User: The target is a carrier domain-containing protein from Burkholderiales: MQISERLINVFSAVTQRDVTLDALRDKNLIETLGLNSVDALEVLIRVEGEFGIQIDDEDLSIDLVSSVDTLEQYIRNRLPAATA
The starting nanobody is: QVQLVESGGALVQPGGSLRLSCAASGFTISGALIRWYRQAPGKEREWVAGIFTRIDFKKYEDSVKGRFTISRDDARNTVYLQMNSLKPEDTAVYYCAKFEFDEGYYLETYWGQGTQVTVSS

The predicted pose of the binder on its target:
């Protein structure tokens, strides 16, 4: 399963809504999903759980939740190469 | 003033158990992101476990899954790390840390002083 498709599960859990990748493509996630600052942190924490990665302390910021592409690239860089 | 005080570290034999405490003051652990780290001699500090108390979300590093359990006591403003089936490789100074945010941006990490765990026969 693609990283972006797994991210949809995270967004749905945080927003309690059905979310599709097409609705988020090339969009600002904060604005599109109506996330406040606490929601953004929750997204990042759930990403750690979903992908089994550790987000660096200084990267735990709303900027990382700016787009699907930004999150996907961060996750890809943290996953073992054999699973990329 | 944000403060974290770890306690419960001791010398134990392999297979033993310890419960570490992270007593917090200057903030309420409810709604906080708290993580446990450890640092063995000559190694970099590594993440062990974490809890995001807002949603009671718990996560563990692979080598401790099934052996370590993180928990909270809001009334005592304390986070715990229950460590079972301890191995010599778990020997380290254990730290708890609180992540501080401002308007969705990471600001800084507050660290406790650490508590020594030694697993040796």
């Amino acid at each position: 399963m693609q990283i972006s498709e797994r991210l949809i599960n995270v967004f749905s859990a945080v927003t309690q809504r059905d979310v599709t990748l097409d609705a988020l493509r090339d969009k600002n996630l904060i604005e599109t999903l109506g996330l406040n600052s606490v929601d953004a942190l929750e997204v990042l924490i759930r990403v750690e759980g979903e992908f089994g990665i550790q987000i660096d302390d200084e990267d735990l910021s709303i900027d990382l939740v700016s787009s699907v592409d930004t999150l996907e690239q961060y996750i890809r860089n943290r996953l073992p190469a054999a699973t990329a | 003033q944000v403060q974290l005080v770890e306690s419960g570290g001791a010398l134990v034999q392999p297979g033993g158990s310890l419960r570490l405490s992270c007593a917090a003051s200057g903030f309420t652990i409810s709604g906080a992101l708290i993580r446990w780290y450890r640092q063995a001699p000559g190694k970099e500090r590594e993440w062990v476990a974490g809890i995001f108390t807002r949603i009671d979300f718990k996560k563990y590093e692979d080598s401790v899954k099934g052996r370590f359990t993180i928990s909270r006591d809001d009334a005592r403003n304390t986070v715990y790390l229950q460590m079972n089936s301890l191995k010599p490789e778990d020997t380290a100074v254990y730290y708890c840390a609180k992540f501080e945010f401002d308007e969705g941006y990471y600001l800084e990490t507050y660290w406790g002083q650490g508590t020594q765990v030694t697993v040796s026969s």
How does it sit?

Reply: Every structure and binding outcome here is predicted, and none is measured. Numbering runs sequentially along each chain. Binder L33, F52, F57 and F101 cover a hydrophobic patch around target L41 and I45. At its edges, binder R54 pairs with target D39 and E42, and binder R35 with target E48 and D57.

User: The first step is L33D/F52I. Both old residues touch target I45, and binder F52 also meets target L41 and E42. What happens?

Reply: Computed binding drops sharply, and the model finds no reliable placement. Adding charge while removing a ring probably spoils the hydrophobic fit. The starting design stays.

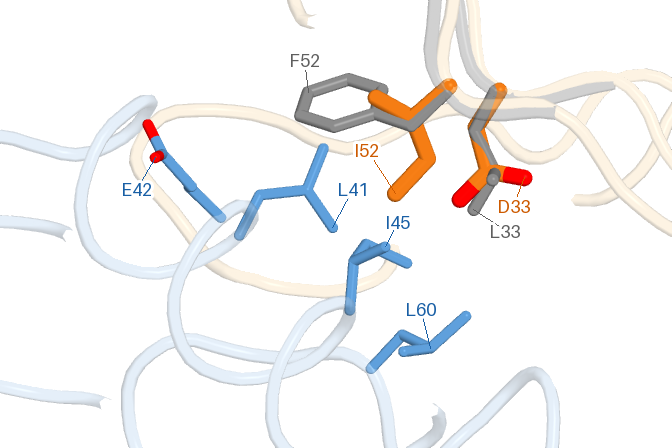
L33D/F52I overlaid on the earlier pose, with old side chains gray, new ones orange and target L41, E42, I45 and L60 blue. These views use one predicted model apiece and draw its polar contacts as dashes; the description keeps to bonds found in a majority of the models.

User: What about Y105G in CDR3? The tyrosine lies against target I62 and hydrogen-bonds to target D63.

Reply: The variant is far more likely to bind, by the model, and becomes the best design so far. Glycine only grazes target I62, but binder F101 gains target A40 and L44, and binder K59 pairs with target E48. Removing bulk may let the loop settle better.

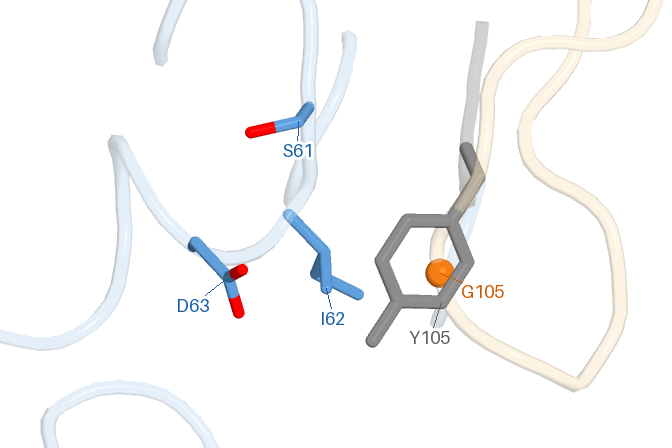
Y105G beside target S61, I62 and D63.

User: And F52Y, on the CDR2 ring covering target L41, E42 and I45?

Reply: It is predicted to be harmful. Tyrosine loses target L41, perhaps because accommodating its hydroxyl shifts the ring.

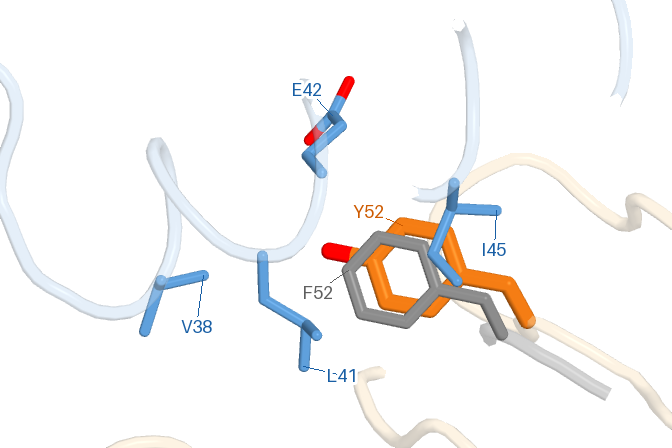
F52Y beside target V38, L41, E42 and I45.

User: How does R35N/F52W/F57D/F101Y fare? The arginine pairs with target D57, while the rings cover a surface including target L41, I45 and L60.

Reply: Computed binding falls steeply, with no dependable pose. Losing a salt bridge while making hydrophobic contacts bulkier or more polar could explain it, but no single edit can be blamed.

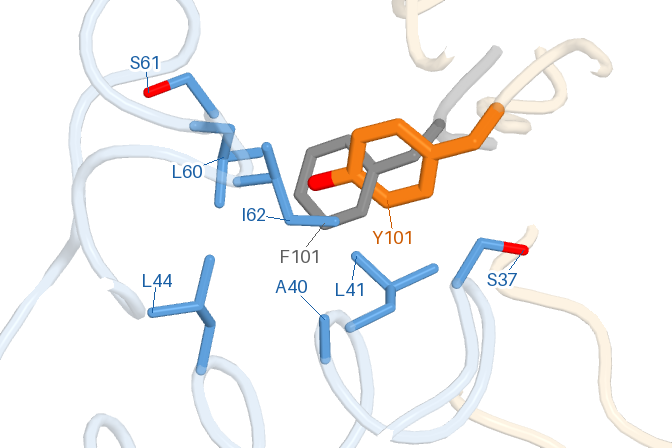
F101Y overlaid on the earlier pose, near target A40, L41, L44 and L60.

User: What of G31A/F99V? Binder G31 brushes target V38, and binder F99 rests on target D57.

Reply: The pair is predicted to be helpful and carries forward. Alanine still brushes target V38, and valine just reaches target L41. Binder F52 gains target V38, and binder L107 meets target D57, suggesting that neighbours repack.

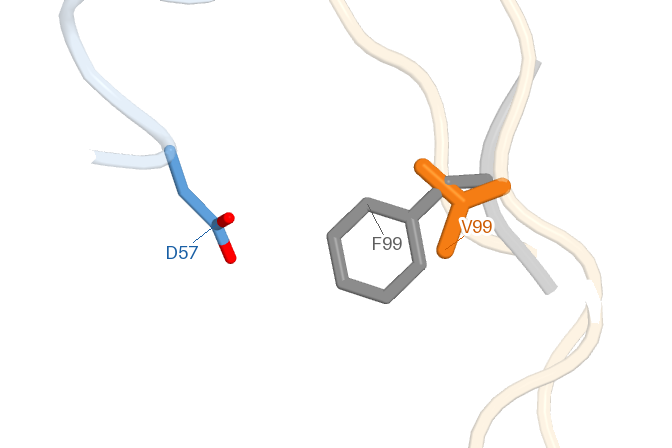
F99V beside target D57.

User: Does D56N matter, at a CDR2 position with no lasting target contact?

Reply: Computed binding is essentially unchanged, and the edit is not kept. Asparagine makes no lasting contact either, which probably explains why.

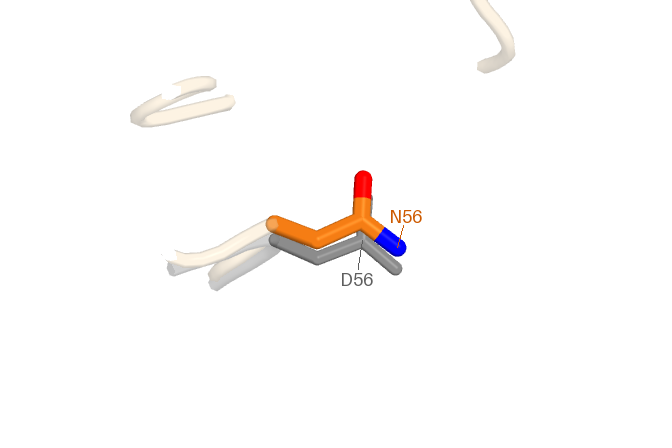
D56N, with no target residue close enough to draw.

User: And L33N/F57I? The leucine touches target L41 and I45, the phenylalanine target I45 and G49.

Reply: Computed binding goes down. Asparagine keeps only target L41, and isoleucine only target I45. A polar amide may suit this greasy patch poorly, though the edits are not separated.

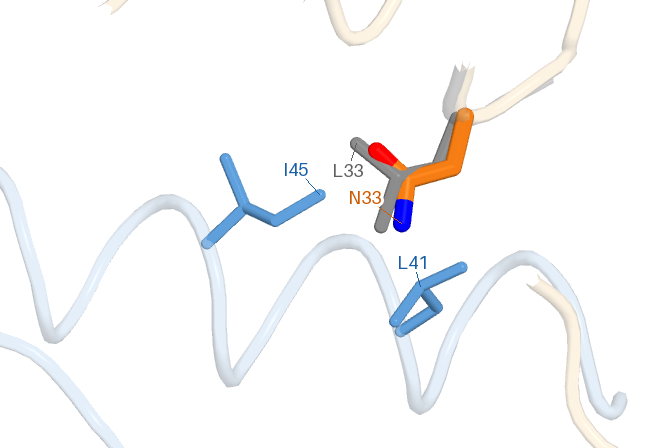
L33N beside target L41 and I45.

User: What about S30D/I34M/F57A/Y106G? The first two lack steady contacts, binder F57 covers target I45 and G49, and binder Y106 skims target S61.

Reply: By the model, this is more likely to bind, and all four edits join the best design so far. Alanine skims target I45, while the other three make no stable contact. The interface loses contacts, so they do not explain the gain.

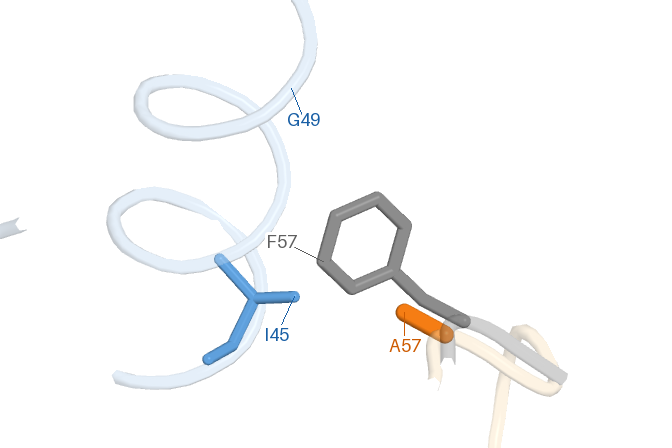
F57A beside target I45 and G49.

User: How about A31G/V99L/G104D/G105F? The first two graze target V38 and L41, binder G104 has no steady partner, and binder G105 now shares a backbone hydrogen bond with target I62.

Reply: The set is predicted to be very harmful. Phenylalanine reaches target I30, N36, S37, A40 and I62, but the backbone bond disappears, as does binder K59's salt bridge. The added bulk may displace more useful contacts.

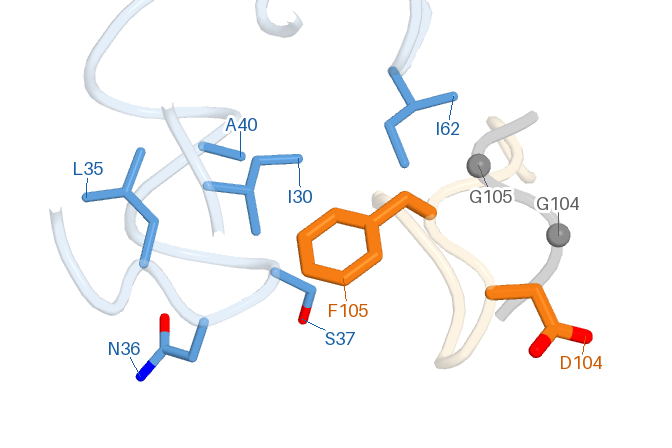
G105F and G104D near target I30, N36, S37, A40 and I62.

User: What does I55E do? This CDR2 isoleucine leans on target E42 and R46.

Reply: It lowers computed binding. Glutamate forms a salt bridge with target R46 but sits close to target E42, where repulsion probably outweighs that gain.

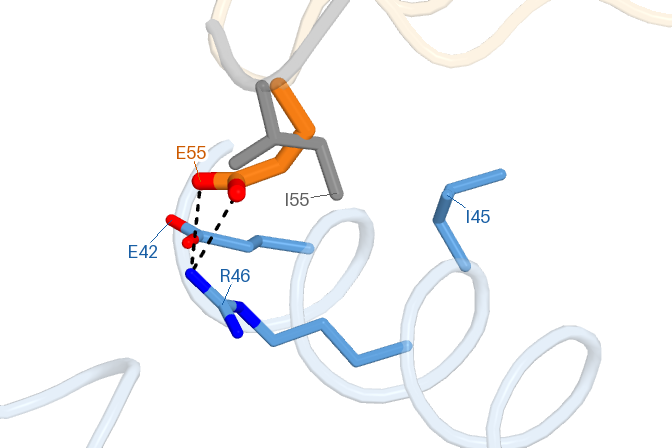
I55E beside target E42, I45 and R46.

User: And A32S/R54P/K58I/G106Y? Of these, only binder R54 engages the target, at V38, D39 and E42.

Reply: The model makes this less likely to bind. Proline merely brushes target V38, and tyrosine target S61. Losing arginine's salt bridges is a plausible cause.

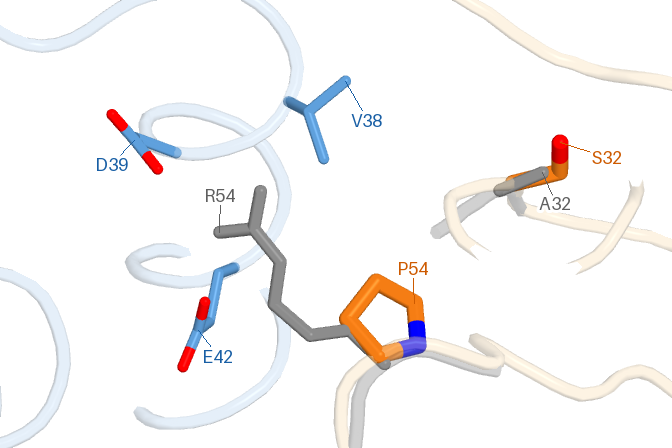
R54P and A32S near target V38, D39 and E42.

User: What about L33F/K59N? The leucine touches target L41, and the lysine pairs with target E48.

Reply: Computed binding goes far down. Phenylalanine adds target I45, but asparagine hardly reaches target E48. The lost charge pair, crowding by the ring, or both may be responsible.

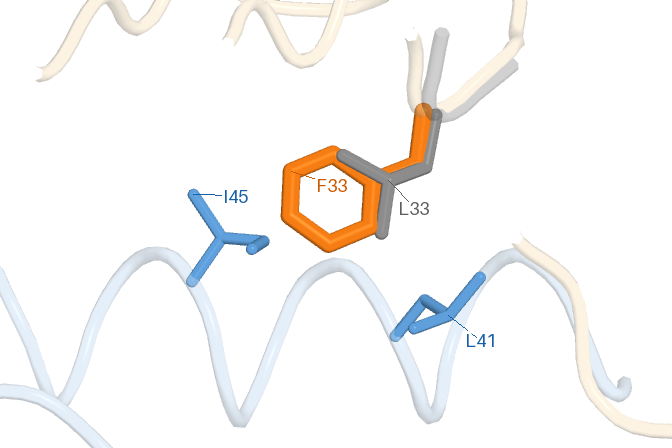
L33F beside target L41 and I45.

User: How does F52Y/V99L fare? The ring now covers target V38, L41, E42 and I45, and the valine grazes target L41.

Reply: It is much less likely to bind, by the model. Tyrosine loses target V38 and L41, and leucine makes only glancing contacts. This echoes F52Y alone, though V99L may contribute.

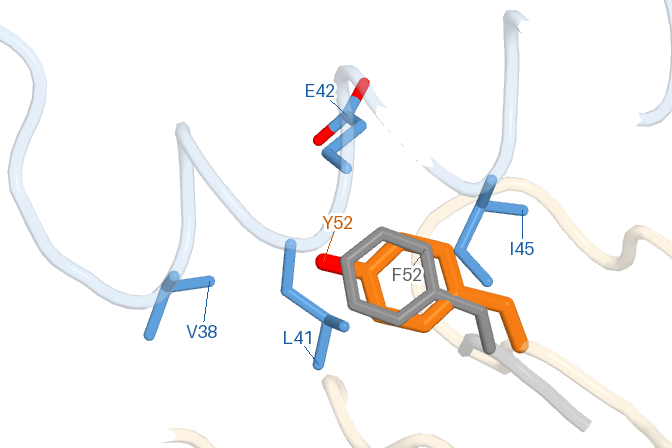
F52Y beside target V38, L41, E42 and I45.

User: And A31L/R35H/R54H/G105M? The alanine skims target V38, the arginines pair with target D57, D39 and E42, and the glycine bonds to target I62.

Reply: The prediction is severe harm, with no trustworthy placement. Histidine is shorter than arginine and mostly neutral, so it probably cannot sustain those salt bridges. The two bulkier residues may also interfere.

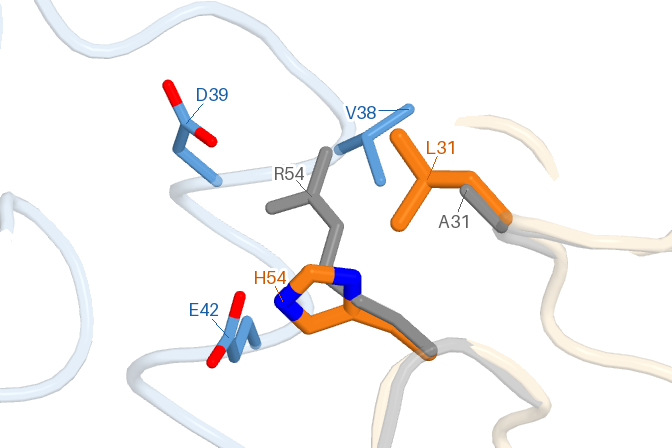
R54H and A31L overlaid on the earlier pose, near target V38, D39 and E42.

User: What of F52I/L107K? Binder F52 spans the target helix from V38 to I45, and binder L107 rests on target D57 and L60.

Reply: Computed binding plunges, and no convincing pose emerges. Isoleucine may cover too little of the helix, and lysine may suit target L60 poorly. Neither effect is isolated.

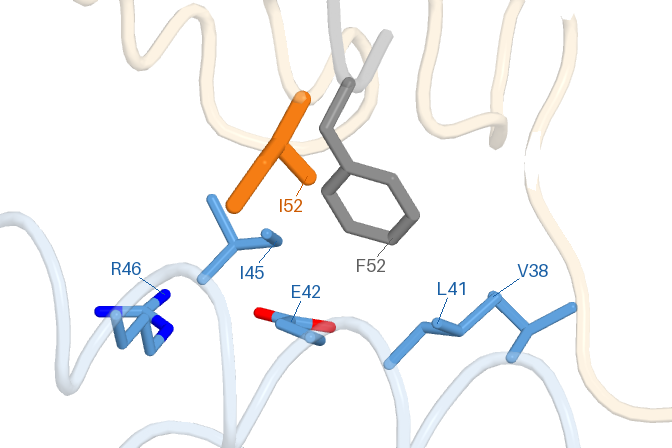
F52I near target V38, L41, E42 and I45.

User: How about A31G/A57Y/G105F/T109K? The alanines brush target V38 and I45, the glycine bonds to target I62, and the threonine has no regular partner.

Reply: Together they are predicted to be harmful. Tyrosine covers target I45 and G49, lysine pairs with target D57, and phenylalanine lies around target S37. Yet the backbone bond and binder K59's salt bridge vanish again, and these may matter more.

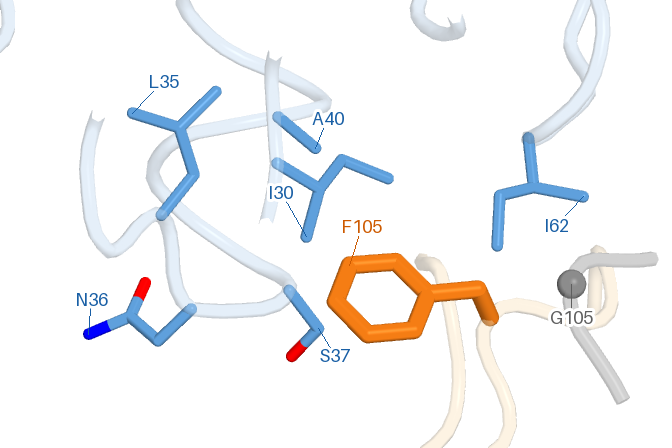
G105F near target I30, N36, S37, A40 and I62.

User: And A31G alone, where the CDR1 alanine just reaches target V38?

Reply: Computed binding goes down, which supports keeping alanine. Glycine grazes the same residue, while binder F101 loses target L60. Alanine may help by limiting loop flexibility.

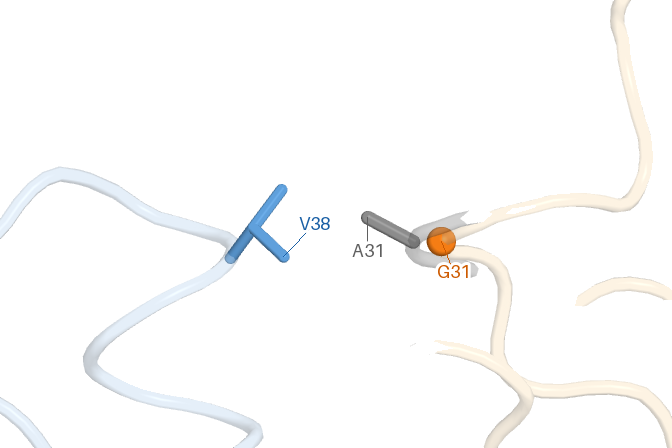
A31G beside target V38.

User: Which design comes out best?

Reply: The one carrying S30D/G31A/I34M/F57A/F99V/Y105G/Y106G, which the model places confidently and finds far more likely to bind than the start. Its sequence is: QVQLVESGGALVQPGGSLRLSCAASGFTIDAALMRWYRQAPGKEREWVAGIFTRIDAKKYEDSVKGRFTISRDDARNTVYLQMNSLKPEDTAVYYCAKVEFDEGGGLETYWGQGTQVTVSS

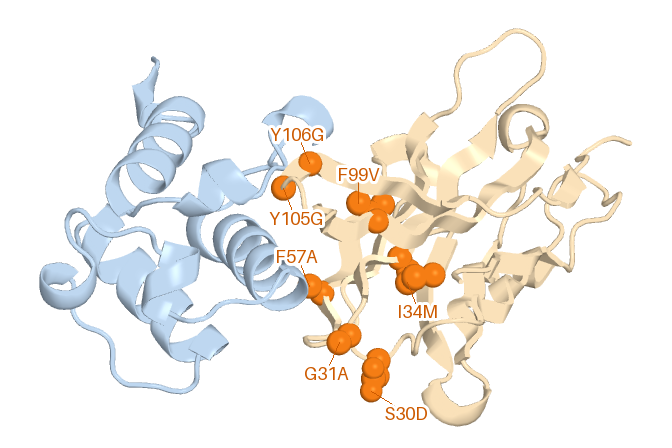
The final complex, with the target pale blue, the binder pale orange and side chains that differ from the start as orange spheres.

User: What does this target want from a binder?

Reply: The predictions favor a hydrophobic centre. Binder F52 and L33 cover the target helix around L41, binder F101 spans from that helix to target L60 and I62, and binder L107 meets target D57 and L60. Around this they favor positive charges: binder R35 for target D57, binder R54 for target D39 and E42, and binder K59 for target E48. They also favor binder A31, the uncharged I55, and G105, whose backbone bonds to target I62.

They disfavor tyrosine at binder position 52, glutamate at 55 and aromatic bulk at 105. Combined edits also argue, less directly, against polar residues at binder position 33 and against removing the salt bridges. Extra contacts alone do not reliably raise computed binding.